Our starting design is a nanobody modelled against a YgjP-like metallopeptidase domain-containing protein. Every structure and outcome here comes from a computational prediction, and none from an assay.

The target: MKKSATPDWEPLEETVPFDLFKAEVQAWAQRLEVTPHEIHLRPMKRKWASCSSRGRLTFDTELLRQPAEFRREVIVHELLHLKVPNHGPLFKALLRAYLASDS

The starting nanobody: QVQLVESGGGLVQAGGSLRLSCAASRSMLFLNRVGWYRQAPGKQRELVADITKKLVTNYADSVKGRFTIARDNAKNTAYLQMNSLKPEDTAVYYCNAEDYLEGGKELWGQGTQVTVSS

Computed backbone of the complex, before any changes:
Amino acid sequence: MKKSATPDWEPLEETVPFDLFKAEVQAWAQRLEVTPHEIHLRPMKRKWASCSSRGRLTFDTELLRQPAEFRREVIVHELLHLKVPNHGPLFKALLRAYLASDS
Amino acid sequence: QVQLVESGGGLVQAGGSLRLSCAASRSMLFLNRVGWYRQAPGKQRELVADITKKLVTNYADSVKGRFTIARDNAKNTAYLQMNSLKPEDTAVYYCNAEDYLEGGKELWGQGTQVTVSS
């Protein structure tokens, strides 16, 4: 018997709520000791996320439907741009350290 | 550095089929786009097909209806199924991708030869 009005087979019920996602971003920001200026969620055609020079983070809405570990790596990657703007060896080393420590 | 490794090329008769594979050394989820280009002798490299992270496909007019691109994130592999091959499809086929983690850097494989005999 089907539950009334519950969209249990639609992607939205399996999608992480934006408030939970934003809390996750802010928790990682605290761990990385950075402060994003703004956090936005928008459809993005080419990238999973971006970080502006003013510290605005924008994430693709499809990210909320991806596995948690993938989401975590994207979040840490974008937040790390607030410390290290370029994809050099330092950026990559820090990214791996934070993801491995899960701290 | 992310590597793209092609396989599945070879010699085939006209009307035959081949399936090319492109294995990525990192999760396919991080590739904004993955696809195939080809280059025949004396010609410019041309897009054959690509597929985005949202699974939107794009095909060159010359291959529509004959070629199918897919990506399998669980196996970190993209596939190009090539059916009804023609001598004009003879070329070196290159896997190509755009890597989100490297700031959208374009990646290329080393190429695999496809030869279609009459």

Let's see how it sits. The binder's CDR1 loop lies against the target's Arg46, Trp48, Phe70 and Glu73. CDR2 brings lysines to the target's Asp60 and the loop running from Met44 to Trp48. CDR3 reaches the target helix carrying Val74, His77 and Glu78, and extends to His87 and Lys92.

## Trial 1: Y100R

We begin in CDR3 with Y100R. The tyrosine rests against the target's Trp48, Ala49, Val74 and His77, and hydrogen-bonds to His77 and Glu78. The substitution is disfavored by the calculation. No reliable pose emerges, perhaps because flexible arginine cannot replace the ring's packing.

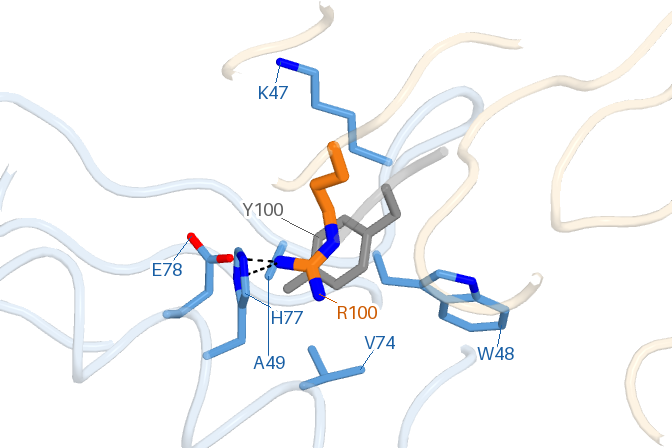
Y100R, with the old side chain gray, the new one orange, and target residues including Trp48 and His77 blue. Dashes in these pictures mark polar contacts in a single prediction; the description keeps to bonds found in a majority of the models.

## Trial 2: L29M, Y100K, L101A

Here Y100K comes with L29M and L101A. Binder Leu29 touches target Phe70 and makes a backbone hydrogen bond to Trp48; binder Leu101 bonds likewise to target His77 and His87. Predicted affinity is about unchanged, and we keep the starting design. The pose differs: Met29 grazes target Gln30, while Lys100 and Ala101 find no lasting partner. These contacts don't explain the tie.

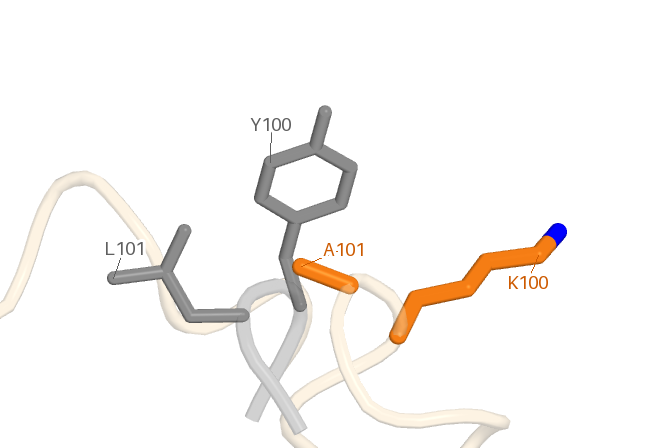
Y100K and L101A, with the old binder superimposed on the new pose.

## Trial 3: Y100H

Y100H puts a different ring where tyrosine meets the target's Trp48 and His77. The modelled interaction gets weaker. The binder cannot be placed with confidence; histidine may be too small and polar here.

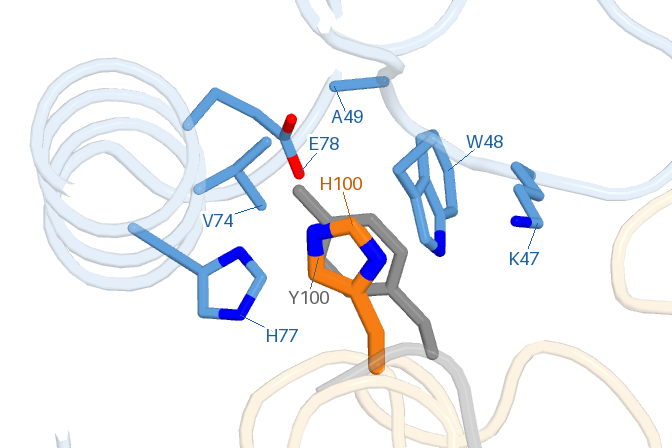
Y100H beside target Trp48, His77 and Glu78.

## Trial 4: F30W, K53G, Y100I

Now Y100I joins F30W and K53G. Binder Phe30 touches target Phe70 and Glu73, while binder Lys53 contacts the target's Met44 backbone, Lys47, Trp48 and Asp60. Predicted affinity decreases. With no trustworthy pose and several changes, we cannot assign blame.

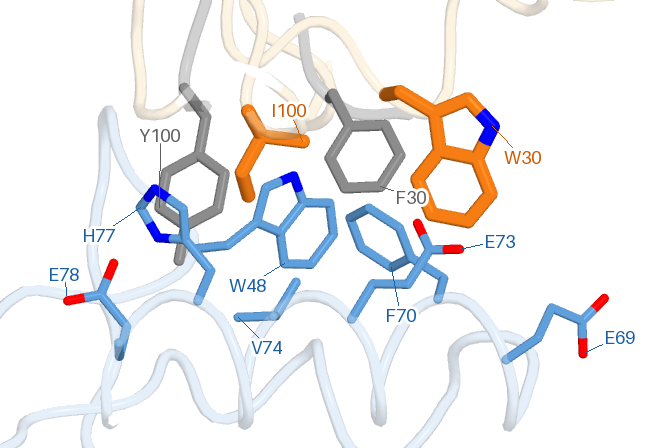
Y100I and F30W near target Trp48, Phe70 and His77.

## Trial 5: E102V

E102V replaces the CDR3 glutamate that forms a salt bridge with target Lys92. This is predicted to impair binding. The pose becomes uncertain, plausibly because valine offers the lysine no opposite charge.

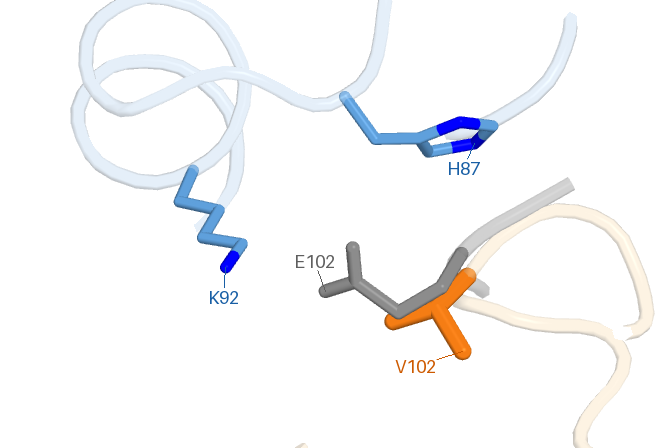
E102V with target His87 and Lys92.

## Trial 6: L29W

In CDR1, L29W enlarges the leucine lying against target Phe70. The calculation disfavors it. No dependable pose remains, so crowding by the indole is only a guess.

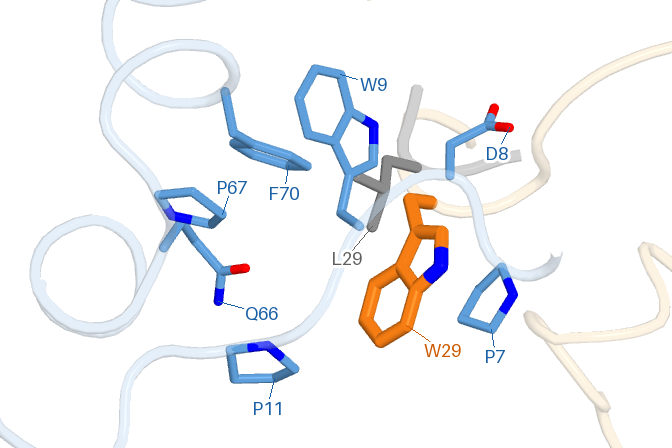
L29W near target Gln66, Pro67 and Phe70.

## Trial 7: K53R

K53R changes the CDR2 lysine that pairs with target Asp60 and hydrogen-bonds to the Met44 backbone. Predicted affinity increases greatly, and this becomes the running best. Arginine keeps both interactions, still leans on target Trp48, and adds hydrogen bonds to the Arg46 and Lys47 backbone, although binder Asn32 loses its own bond to Arg46. The likely reason is that a broad guanidinium group can serve neighboring loop carbonyls while retaining a salt bridge.

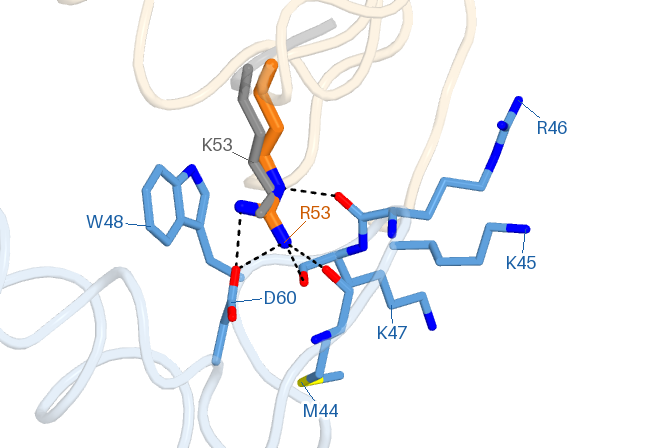
K53R with target Met44 through Trp48 and Asp60.

## Trial 8: N32E

Next comes N32E in CDR1, where asparagine touches target Arg46. The modelled interaction gets stronger, so we carry it forward. Glutamate lies against target Arg46 and Lys47, and binder Tyr100 gains packing against His77. Those basic neighbors may suit an acid, but no salt bridge appears, so reach could matter as much as charge.

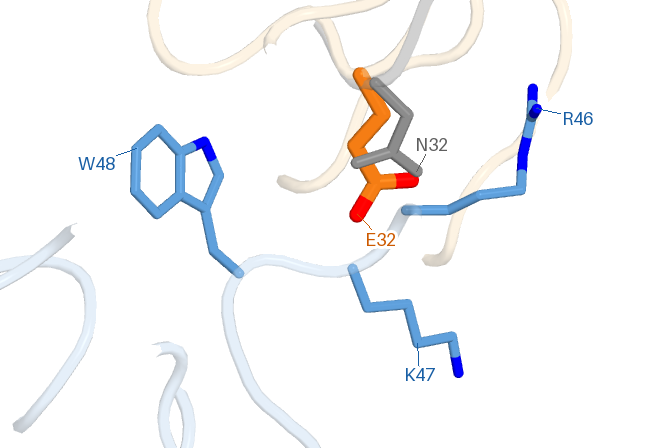
N32E beside target Arg46, Lys47 and Trp48.

## Trial 9: F30W

F30W alone expands the ring resting on the target's Phe70 and Glu73. Predicted affinity decreases. Tryptophan keeps those neighbors and adds Val74, so the contacts leave the loss unexplained.

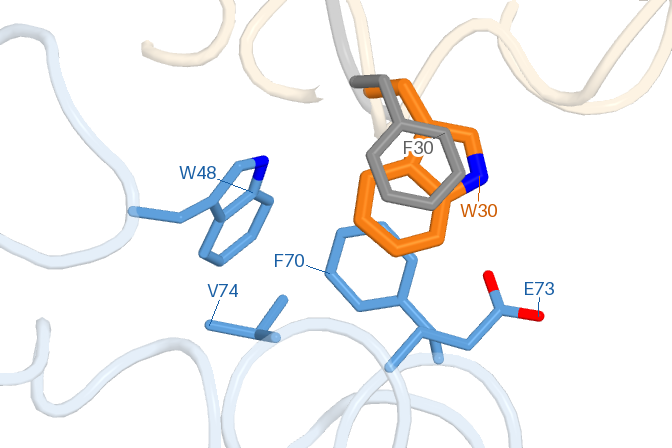
F30W with target Phe70, Glu73 and Val74.

## Trial 10: E102L

E102L returns us to the binder's partner for target Lys92. It is disfavored by the calculation. Leucine only brushes target His87 and Lys92. Taken with valine, this suggests that the charge pair matters.

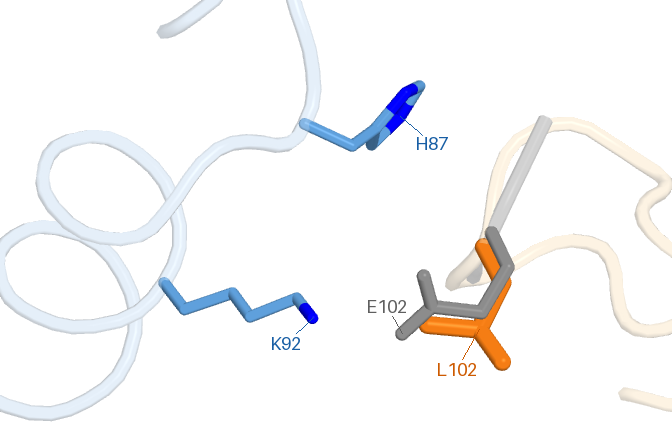
E102L near target His87 and Lys92.

## Trial 11: F30W, E32L, Y100F

Consider F30W, E32L and Y100F together. On the target, the old phenylalanine meets Phe70 and Glu73, the glutamate meets Arg46 and Lys47, and the tyrosine hydrogen-bonds to His77 and Glu78. The combination is predicted to improve binding and becomes the running best.

Trp30 now also reaches target Val74 and His77 and hydrogen-bonds to Glu73. Leu32 keeps the glutamate's neighbors. Phe100 gives up the hydroxyl's bonds and nestles against target Lys47, Trp48, Ala49 and His77. Elsewhere, binder Leu29 gains target Pro67 and binder Lys54 gains Lys45, while binder Arg26 loses a salt bridge to Glu73. Since tryptophan alone is disfavored, its fit may depend on its companions, but no single substitution can take the credit.

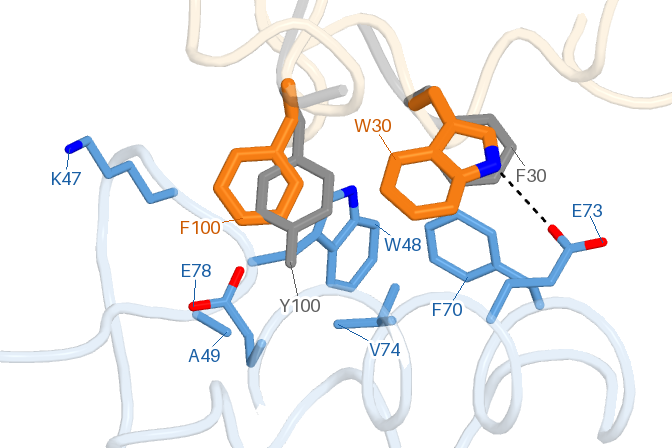
Y100F and F30W among target Trp48, Phe70, Glu73 and Val74.

## Trial 12: F100V

F100V shortens the side chain lying against target Lys47, Trp48, Ala49 and His77. The modelled interaction gets much weaker. Valine scarcely reaches target His77 and His87; binder Leu29 loses Pro67, and binder Leu101 loses its bond to His77. The ring probably helps seat the surrounding interface.

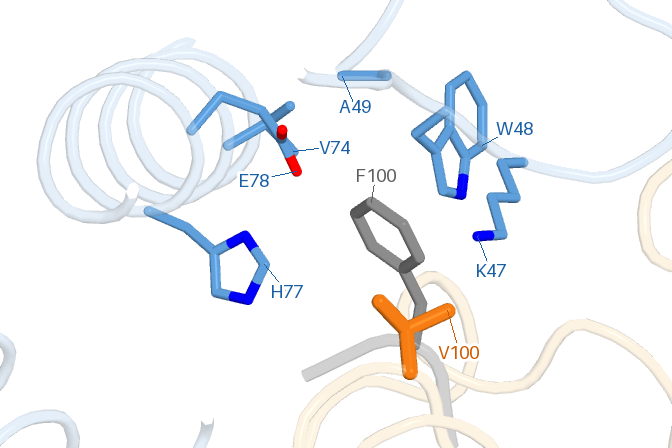
F100V with target Trp48, Ala49 and His77.

## Trial 13: L29S

L29S trims the leucine touching target Pro67 and Phe70. Predicted affinity falls. Serine retains Phe70 and the backbone bond to target Trp48 but loses Pro67, suggesting that leucine's nonpolar reach is useful.

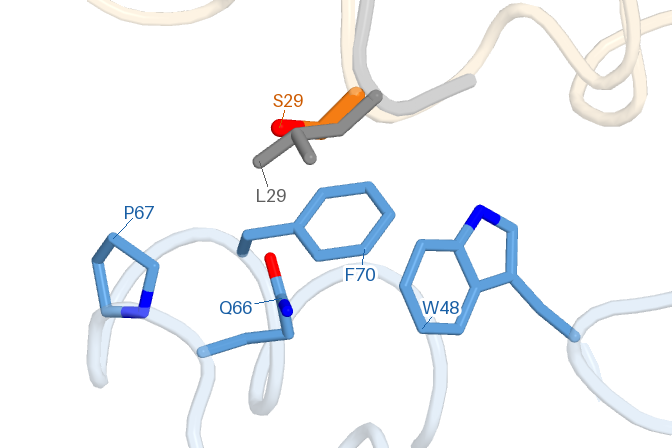
L29S near target Trp48, Pro67 and Phe70.

## Trial 14: F100L

With F100L, leucine replaces the ring spanning target Trp48 and His77. The calculation strongly disfavors it. Leucine merely skims target Arg46, Lys47 and Trp48. Binder Leu101 gains packing against His77, but binder Leu29, Leu32 and Lys54 all lose contacts. Hydrophobicity alone seems insufficient without a flat aromatic face.

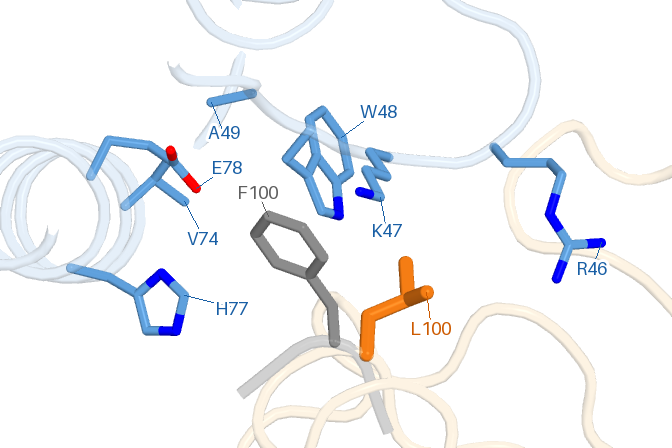
F100L beside target Arg46, Lys47, Trp48 and His77.

## Trial 15: K54E

K54E reverses the charge of a CDR2 lysine that pairs with target Asp60, touches Lys45 and bonds to the Met44 backbone. Predicted affinity drops sharply. Glutamate bonds instead to the target's Arg46 backbone, binder Arg53 loses its bonds to Arg46 and Lys47, and binder Arg33 ends up near the like-charged Arg46. Repulsion from Asp60 probably shifts the loop.

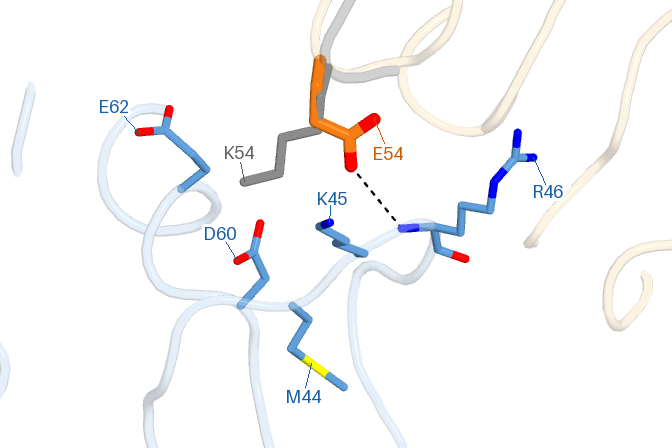
K54E with target Met44, Arg46, Asp60 and Glu62.

## Trial 16: R53V

R53V replaces the arginine linking the target's loop backbone and Asp60. This is predicted to impair binding severely. Valine retains only target Trp48, while binder Leu32 loses Arg46 and binder Lys54 loses Lys45. A short side chain without charge or donors presumably cannot hold this polar site.

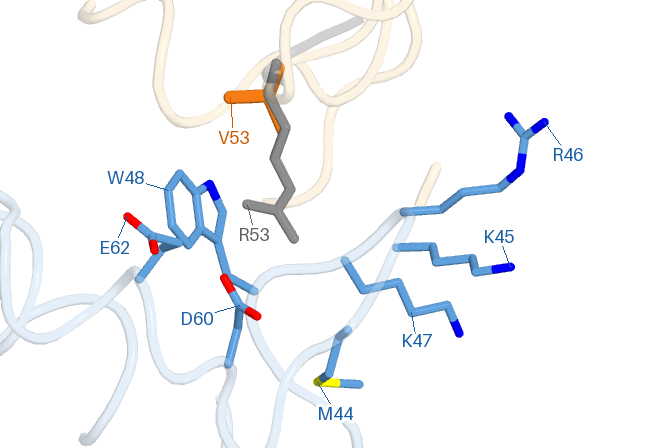
R53V near target Met44, Trp48 and Asp60.

## What this target wants

The best design overall comes from trial 11 and carries F30W, N32L, K53R and Y100F. Its interface is confidently modelled, and its predicted binding is far stronger than at the start.

Its sequence: QVQLVESGGGLVQAGGSLRLSCAASRSMLWLLRVGWYRQAPGKQRELVADITRKLVTNYADSVKGRFTIARDNAKNTAYLQMNSLKPEDTAVYYCNAEDFLEGGKELWGQGTQVTVSS

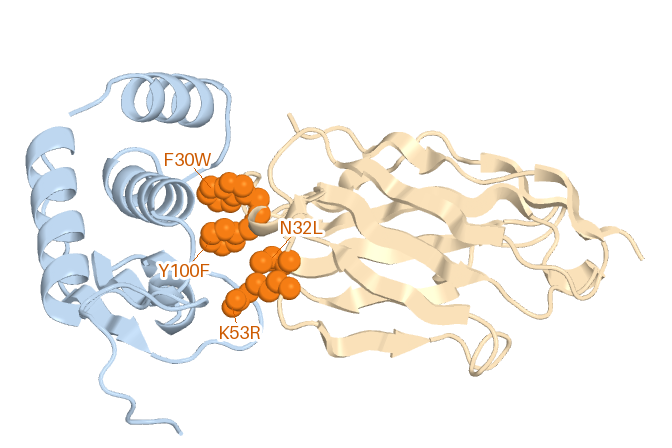
The final complex, with the target pale blue, the binder pale orange and the substituted side chains as orange spheres.

The predictions favor positive charge in CDR2, facing target Asp60 and the nearby loop backbone: arginine at binder position 53, the clearest single gain, and lysine at 54. In this pose they also favor a six-membered aromatic ring at position 100, bridging target Trp48 and His77.

Around those anchors, they favor leucine at binder position 29 against target Pro67 and Phe70, a side chain at 32 that reaches target Arg46 and Lys47, and glutamate at 102 for target Lys92. Tryptophan at 30 is favored only in the company of binder Leu32 and Phe100.

They argue against valine at binder position 53, an acid at 54, aliphatic residues, histidine or arginine at 100, serine or tryptophan at 29, and hydrophobic replacements at 102.